Scientist: The surface this nanobody covers is a mostly helical patch, with adjoining loops, on the CRISPR type III-B protein Cmr5 from Paenibacillus aquistagni.

The target sequence is MKSIDHHYAKVAYQCVMQQSEATGSEAESYGRLCHKFPSMVMLNGLRLTATYFYSNHKEDPAYLRYLEDMGQALNFAEWNNIPDAEYRHLSRNALQASIWFKRYAEAILHVNAEQISLYKEGAQK

The starting binder is QVQLVESGGGLVQAEGSLRLSCLVSGDTSDKDSKGWYRQAPGKQREFVARIQRGDVTNYADSVRGRFTISKDNSKKTLYLQMGSLQPEDTAVYYCRLLSKEFYWGQGTQVTVSS

Modelled complex:
Amino acid sequence: MKSIDHHYAKVAYQCVMQQSEATGSEAESYGRLCHKFPSMVMLNGLRLTATYFYSNHKEDPAYLRYLEDMGQALNFAEWNNIPDAEYRHLSRNALQASIWFKRYAEAILHVNAEQISLYKEGAQK
Amino acid sequence: QVQLVESGGGLVQAEGSLRLSCLVSGDTSDKDSKGWYRQAPGKQREFVARIQRGDVTNYADSVRGRFTISKDNSKKTLYLQMGSLQPEDTAVYYCRLLSKEFYWGQGTQVTVSS
């Protein structure tokens, strides 16, 4: 496996481990976004996905935490203004990095696709 | 409103040291993720170091072992101790805070001469 994949795995591990020290609802929220992000990028593209995450931070602070952590993996910080010149490269790398976040959300936070709907119902309490 | 004010930049010779400071003011938490980014001429802003809740630190590979991030919560100040500086470290260094929003400071110039 290429060194860039090892970099993504290392950063994702560190970021997801940080969330495992949060409350259960905070960790589940972050884990839900780890699963949701790659699917949204595949269906809607990176720009719309990043805009959605950035715009929803007032509803759930995990949105900005995820973007910040993804930015660490990609060495990128300006999620509310993605330059056109970097869009294709950033999109490919974001998908690649996000798979490691998803894997660690399952392994460390114990959040998978089946648990996403349960978290949503619990947060409404 | 949150403000971040960097200081401590300047001109230094290769192999030298500098300590950057970032004063955080406004309604923030000591547990907010905070860190340093830098931007060299003609390049995008890149990650340098950050400290998260639980005092967990992360460093870019290019600075690991040479830079140390720390904080003093009583002074509401974030630090970056930079050692073994090289010309490649020349950049504007920015403080960044993730609180309820992303916040940036105005930046402080670090110039490392050979």
């Amino acid at each position: 496996m290429k060194s860039i994949d090892h970099h993504y795995a290392k950063v994702a591990y560190q970021c997801v481990m940080q969330q495992s020290e949060a409350t259960g609802s905070e960790a589940e929220s972050y884990g839900r976004l780890c699963h949701k992000f790659p699917s949204m990028v595949m269906l809607n593209g990176l720009r719309l996905t990043a805009t959605y995450f950035y715009s929803n931070h007032k509803e759930d602070p995990a949105y900005l935490r995820y973007l910040e952590d993804m930015g660490q993996a990609l060495n990128f910080a300006e999620w509310n203004n993605i330059p056109d010149a970097e869009y294709r490269h950033l999109s490919r790398n974001a998908l690649q990095a996000s798979i490691w976040f998803k894997r660690y959300a399952e392994a460390i936070l114990h959040v998978n696709a089946e648990q996403i709907s349960l978290y949503k119902e619990g947060a409404q309490k | 409103q949150v403000q971040l004010v960097e200081s401590g930049g300047g001109l230094v010779q290769a192999e030298g040291s500098l300590r950057l400071s970032c004063l955080v003011s406004g309604d923030t938490s000591d547990k907010d993720s905070k860190g340093w980014y830098r931007q060299a001429p003609g390049k995008q802003r890149e990650f340098v170091a950050r400290i998260q809740r639980g005092d967990v630190t992360n460093y870019a590979d290019s600075v690991r072992g040479r830079f140390t991030i720390s904080k003093d919560n009583s002074k509401k100040t974030l630090y970056l101790q930079m050692g073994s500086l090289q010309p490649e470290d020349t950049a504007v260094y920015y403080c960044r805070l993730l609180s309820k929003e992303f916040y940036w400071g105005q930046g402080t110039q670090v110039t490392v001469s050979s």

Colleague: All the structures and binding effects we discuss are computed predictions, not laboratory measurements. Numbering runs sequentially along each chain, without an antibody scheme.

Scientist: What happens with p.Gly54Arg in the binder's CDR2 loop and p.Glu101Asp in CDR3?

Colleague: The variant ranks higher than the start and becomes the running best. Gly54 only grazes target Gln18, whereas arginine lies against target Glu21 and forms a salt bridge. Glu101 skims target His57, Lys58 and Leu64, while the shorter aspartate hydrogen-bonds to target Tyr54. This pair alone cannot tell us which change matters.

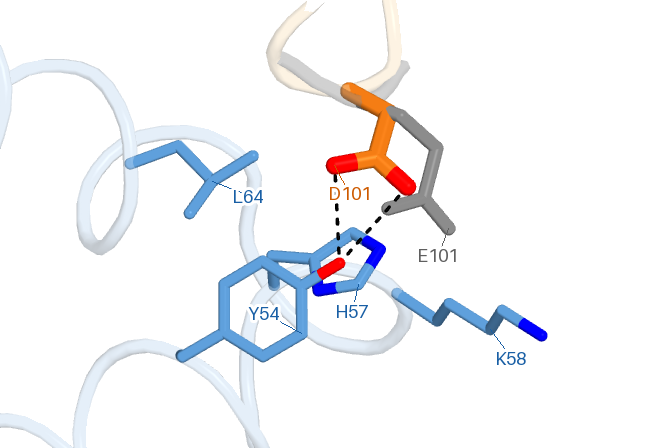
The binder's p.Glu101Asp is shown with the old side chain gray, the new one orange, and target Tyr54, His57, Lys58 and Leu64 blue. Each close-up shows one of several predicted models, with close polar atoms joined by dashes; some don't hold up in repeat predictions, and the text doesn't count them.

Scientist: What about p.Arg96His in CDR3?

Colleague: It is expected to reduce affinity, so arginine stays. Arg96 rests on target Glu68 and pairs with its charge. Histidine, shorter and mostly neutral, hardly reaches it, which probably explains the loss.

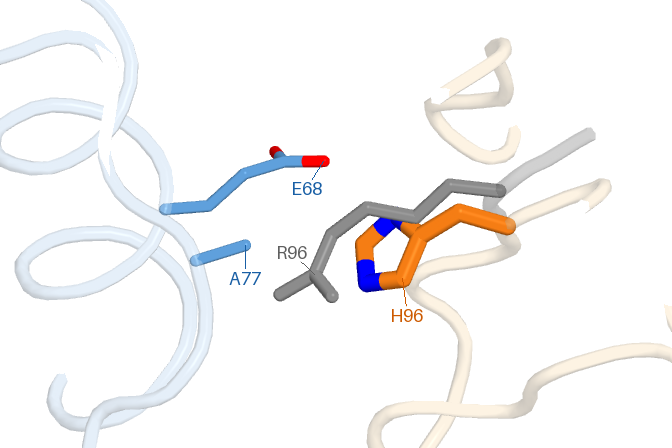
The change p.Arg96His appears with target Glu68 and Ala77.

Scientist: And p.Arg54Lys together with p.Asp101Glu?

Colleague: That variant is inferior by the score and is dropped. Lysine still touches target Glu21 but makes no salt bridge despite its charge, and glutamate loses the hydrogen bond to target Tyr54. Either loss could contribute.

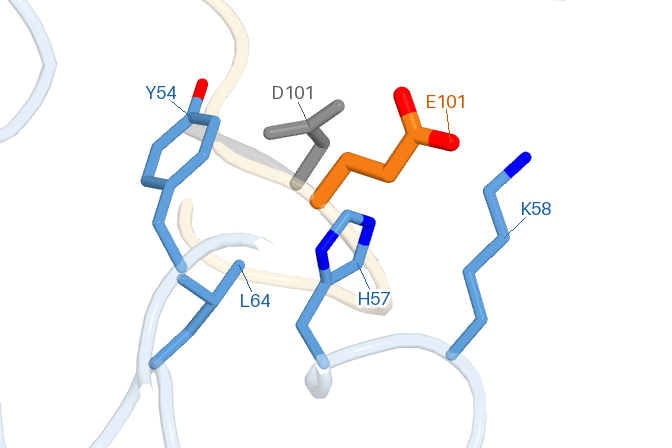
Target Tyr54, His57, Lys58 and Leu64 are drawn around p.Asp101Glu.

Scientist: How does p.Ser33Tyr in CDR1 fare?

Colleague: It ranks about level and isn't kept. Serine has no stable contact here, while tyrosine hydrogen-bonds to target Gln19 and leans on target Arg65 and Glu68. Contacts lost in CDR2 may offset those gains.

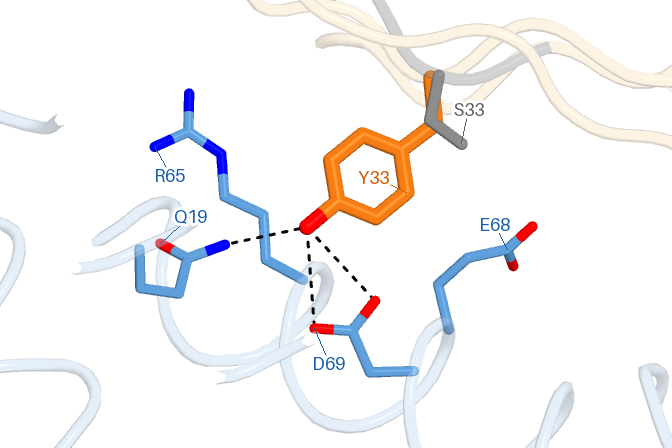
The change p.Ser33Tyr appears with target Gln19, Arg65, Glu68 and Asp69.

Scientist: What does p.Gln52His do in CDR2?

Colleague: The predicted effect is strongly negative, so glutamine stays. Both side chains sit against target Gln18, and the contacts don't explain the drop.

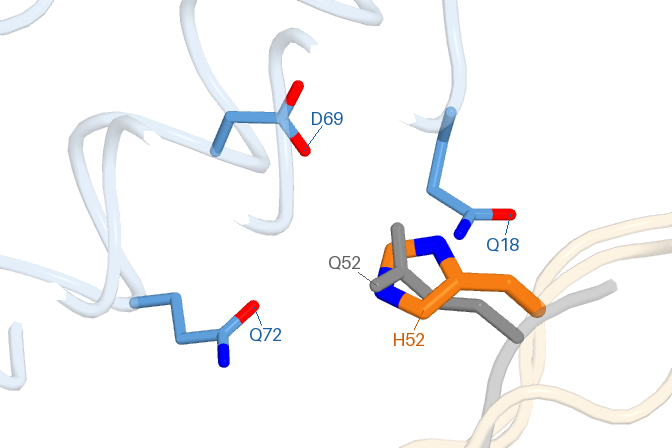
Target Gln18, Asp69 and Gln72 accompany p.Gln52His.

Scientist: And p.Arg50Gly, also in CDR2?

Colleague: It ranks far lower and is discarded. Arg50 forms a salt bridge with target Asp69 and both touches and hydrogen-bonds to target Gln72. With glycine, the binder cannot be placed reliably, suggesting that the missing side chain is an anchor.

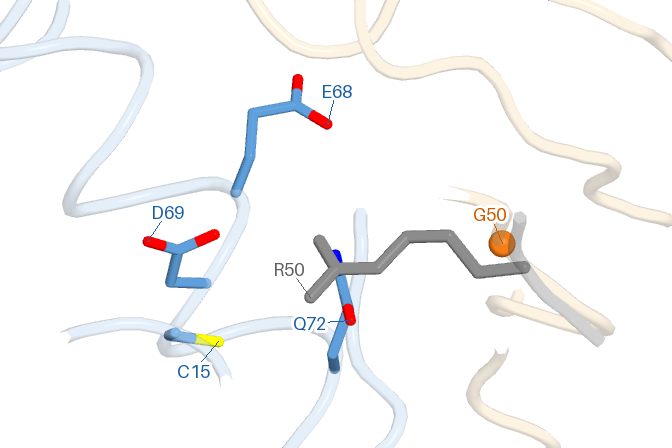
The change p.Arg50Gly appears with target Cys15, Glu68, Asp69 and Gln72.

Scientist: What comes of p.Arg54Leu?

Colleague: It is predicted to be harmful, and arginine remains. Leucine cannot pair with the charge of target Glu21, and in a shifted pose it meets target Gln14, Cys15 and Gln72. That packing apparently doesn't replace the salt bridge.

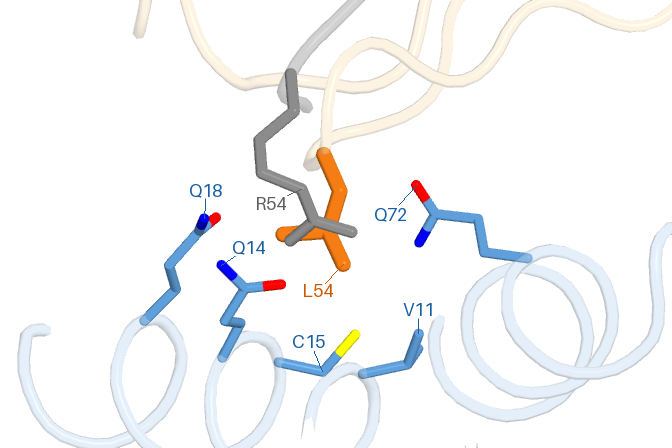
With the old binder laid onto the new pose, p.Arg54Leu appears beside target Val11, Gln14, Cys15, Gln18 and Gln72.

Scientist: How about p.Arg50Lys?

Colleague: It is predicted to be harmless, though it isn't adopted. Lysine gives up packing against target Gln72 but keeps the hydrogen bond to it and the salt bridge to target Asp69. A long, positive side chain seems sufficient.

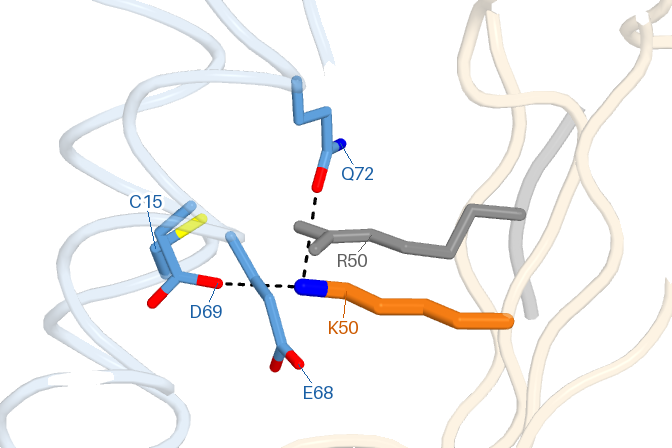
Target Cys15, Glu68, Asp69 and Gln72 accompany p.Arg50Lys.

Scientist: What about p.Lys100Tyr in CDR3?

Colleague: The variant is far inferior by the score and is set aside. Lys100 only brushes target His57 and Leu64, yet tyrosine leaves the binding pose uncertain. Such light contacts don't explain so large an effect.

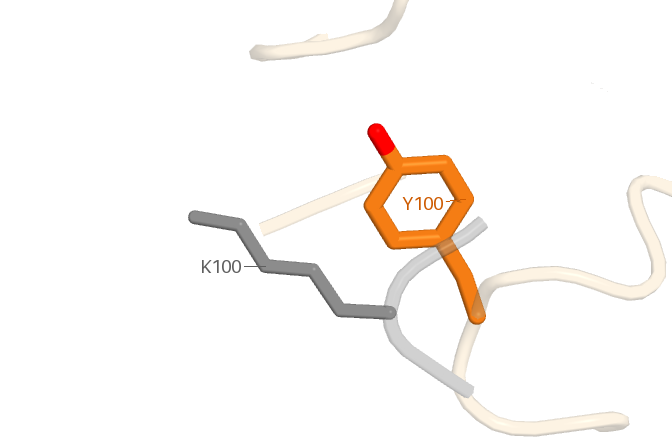
The p.Lys100Tyr variant is laid onto the earlier design's pose, with no target residue close enough to draw.

Scientist: And p.Val56Met in CDR2?

Colleague: This is expected to enhance affinity and joins the running best. Valine scarcely reaches target Gln18, while the longer, flexible methionine settles against it, plausibly filling a gap. Binder Lys100 also gains a backbone hydrogen bond to target His57.

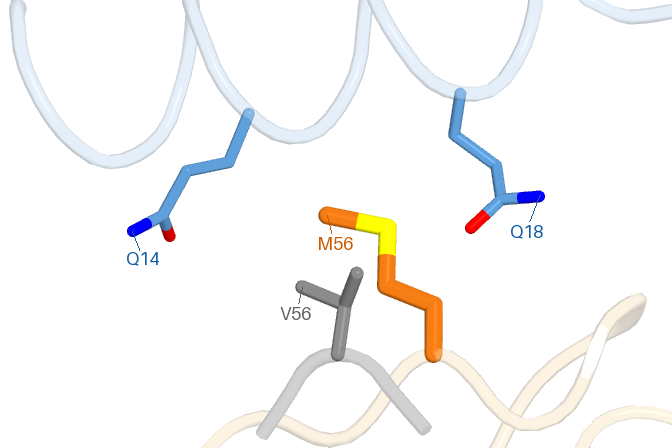
The change p.Val56Met appears with target Gln14 and Gln18.

Scientist: What does the reversion p.Arg54Gly do?

Colleague: It ranks lower, so arginine stays. The salt bridge to target Glu21 disappears, leaving a faint touch on target Gln18. This isolates position 54 and supports a contribution from arginine in the first variant.

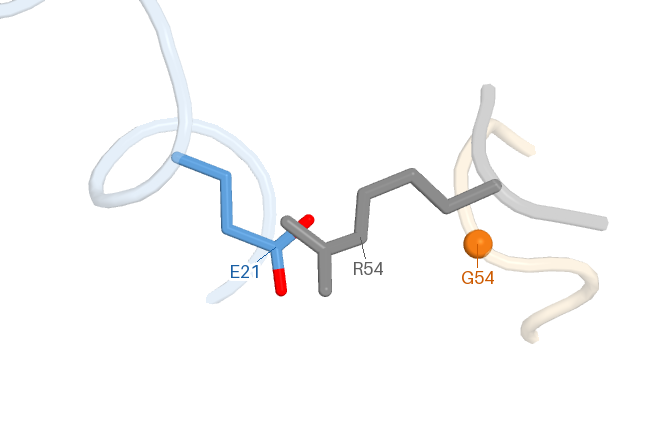
Target Glu21 is drawn beside p.Arg54Gly.

Scientist: How does p.Leu98Phe in CDR3 fare?

Colleague: It is expected to reduce affinity greatly and is rejected. Leucine nestles against target Leu64, Arg65 and Glu68. Phenylalanine loses the last of these, and binder Asn58 loses its hydrogen bond to target Gln14. The rigid ring may fit this spot poorly.

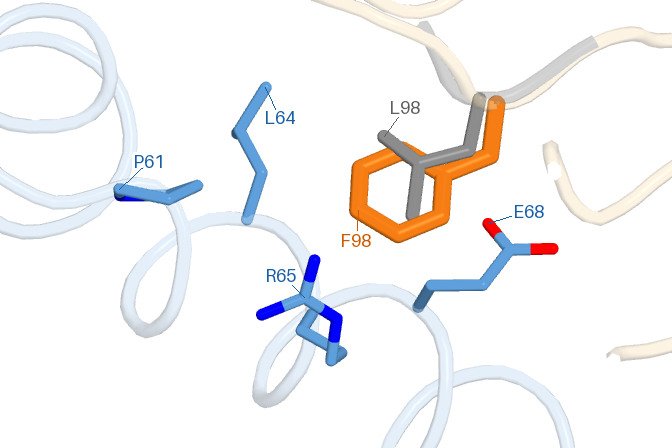
The change p.Leu98Phe appears with target Pro61, Leu64, Arg65 and Glu68.

Scientist: What happens with p.Arg96Tyr?

Colleague: The variant is superior by the score and becomes the running best. Tyrosine keeps the packing against target Glu68, with a hydrogen bond replacing the salt bridge. Binder Ser33 also bonds to that glutamate, and binder Tyr37 to the backbone of target Gly71 and Phe76. Considering histidine too, reach seems to matter more than charge here.

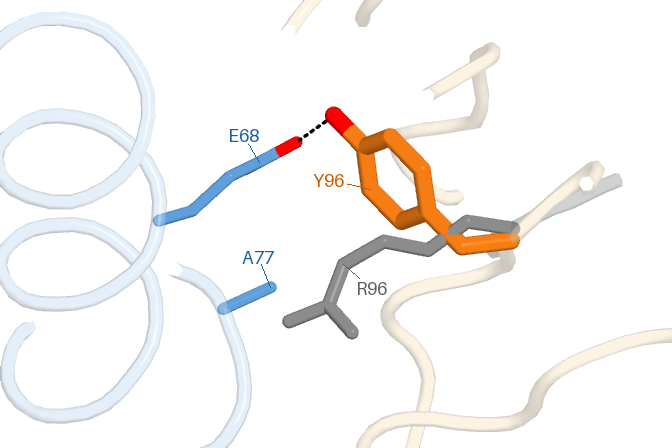
Target Glu68 and Ala77 accompany p.Arg96Tyr.

Scientist: And p.Arg50Leu?

Colleague: It is predicted to be very harmful and isn't kept. Arg50 now forms salt bridges with target Glu68 and Asp69 and a hydrogen bond with target Gln18. Leucine merely rests against target Glu68 and Gln72, probably leaving the acidic patch without a countercharge.

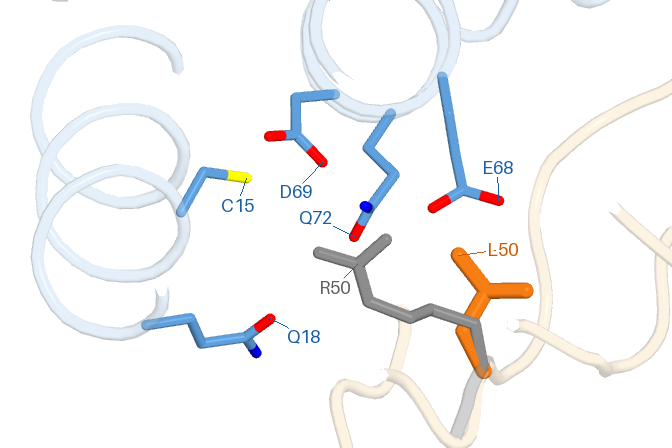
The change p.Arg50Leu appears with target Cys15, Gln18, Glu68, Asp69 and Gln72.

Scientist: What about p.Asp101Ser?

Colleague: The predicted effect is roughly neutral, and aspartate stays. Both residues hydrogen-bond to target Tyr54, so the negative charge looks dispensable.

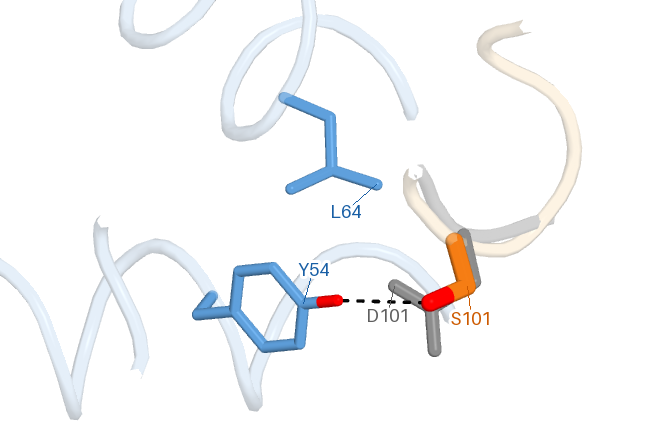
Target Tyr54 and Leu64 are drawn beside p.Asp101Ser.

Scientist: How do p.Tyr96Arg and p.Phe102Trp, both in CDR3, do together?

Colleague: They rank far lower, and neither is kept. Arginine regains its salt bridge to target Glu68, but the hydrogen bonds from binder Ser33 and Tyr37 vanish. Phe102 lies against target Tyr54, Leu64 and Glu68; tryptophan keeps the first two, hydrogen-bonds to the third, and reaches target Leu67 and Trp79. Losing tyrosine probably costs something, but tryptophan's share isn't isolated.

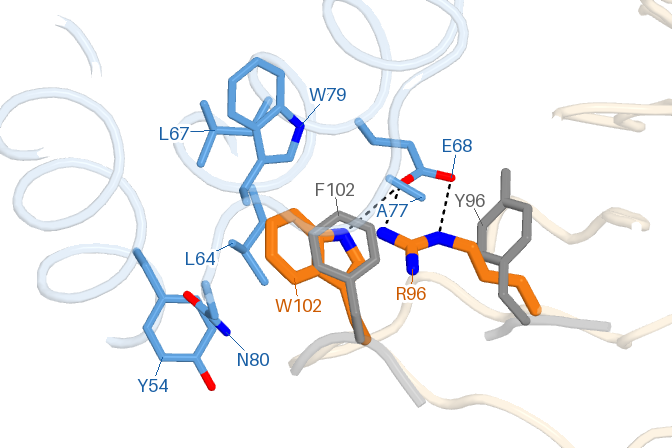
The changes p.Phe102Trp and p.Tyr96Arg appear with target Tyr54, Leu64, Leu67, Glu68, Ala77, Trp79 and Asn80.

Scientist: And p.Tyr96Arg with p.Asp101Glu?

Colleague: The predicted effect is strongly negative, so the running best stands. Arginine again pairs with target Glu68 while binder Tyr37 loses its bonds to the target backbone. Glutamate gives up the bond to target Tyr54 and only skims target His57 and Leu64. Both sets of losses may matter.

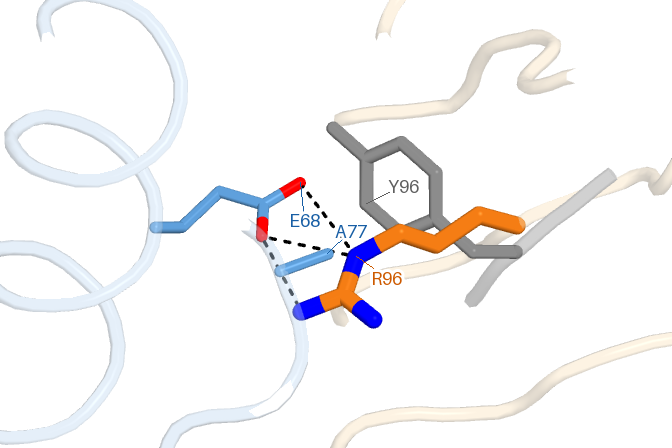
Target Glu68 and Ala77 accompany p.Tyr96Arg.

Scientist: What does p.Asp101Glu do alone?

Colleague: It ranks about the same and isn't adopted. Glutamate trades the hydrogen bond to target Tyr54 for packing against it. That points to position 96 in the previous drop, although glutamate may be less well tolerated alongside binder Arg96.

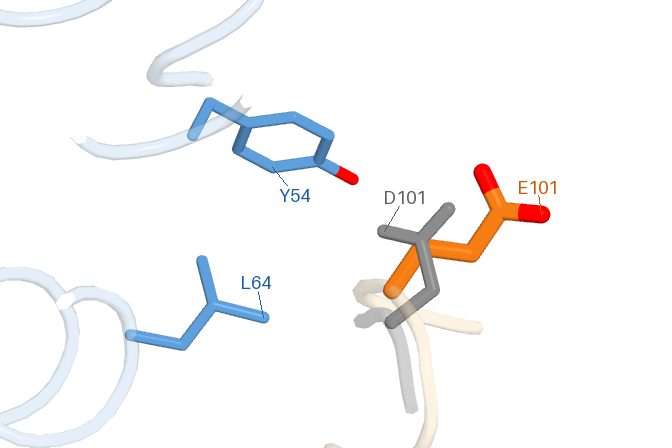
The change p.Asp101Glu appears with target Tyr54 and Leu64.

Scientist: How about p.Arg54Asn with p.Asn58Thr in CDR2?

Colleague: The pair is inferior by the score and is dropped. Asn54 touches target Gln18 and hydrogen-bonds to target Glu21, but lacks arginine's salt bridge. Asn58 hydrogen-bonds to target Gln14, Gln18 and Gln72, whereas threonine makes only glancing contact. Either change could be responsible.

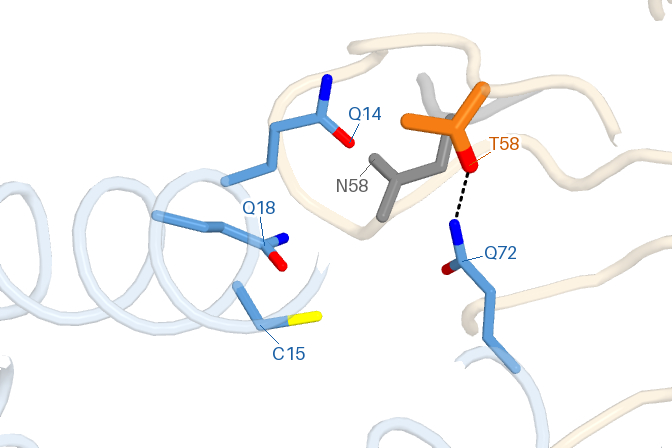
Target Gln14, Cys15, Gln18 and Gln72 are drawn around p.Asn58Thr.

Scientist: Which design is best overall?

Colleague: The one carrying p.Gly54Arg, p.Val56Met, p.Arg96Tyr and p.Glu101Asp. It ranks far higher than the start, with a confidently predicted interface.

Its sequence is QVQLVESGGGLVQAEGSLRLSCLVSGDTSDKDSKGWYRQAPGKQREFVARIQRRDMTNYADSVRGRFTISKDNSKKTLYLQMGSLQPEDTAVYYCYLLSKDFYWGQGTQVTVSS

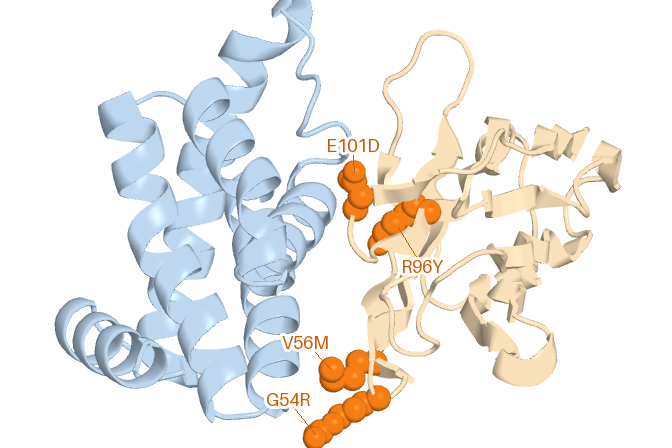
The whole final complex shows the target in pale blue and the binder in pale orange, with side chains that differ from the start as orange spheres.

Scientist: So what does this target want from a binder?

Colleague: The predictions favor positive CDR2 side chains facing its acids: arginine or lysine at binder position 50 for target Asp69, and arginine at 54 for target Glu21. Nearby, binder Met56 covers target Gln18, while binder Gln52 and Asn58 hydrogen-bond to the target's glutamines.

In CDR3, they favor Tyr96 reaching target Glu68, and Leu98 against target Leu64, Arg65 and Glu68, with binder Phe102 alongside. With Tyr96 present, binder position 101 accepts aspartate, serine or glutamate. The binder's framework aromatics Tyr37, Phe47 and Trp104 cover the target from Gly71 to Ala77, though no variant probes them.

The predictions disfavor glycine or leucine at binder positions 50 and 54, histidine at 52 or 96, phenylalanine at 98 and tyrosine at 100. Each site appears to need a particular reach and chemistry, and extra bulk or extra contacts alone don't assure better predicted binding.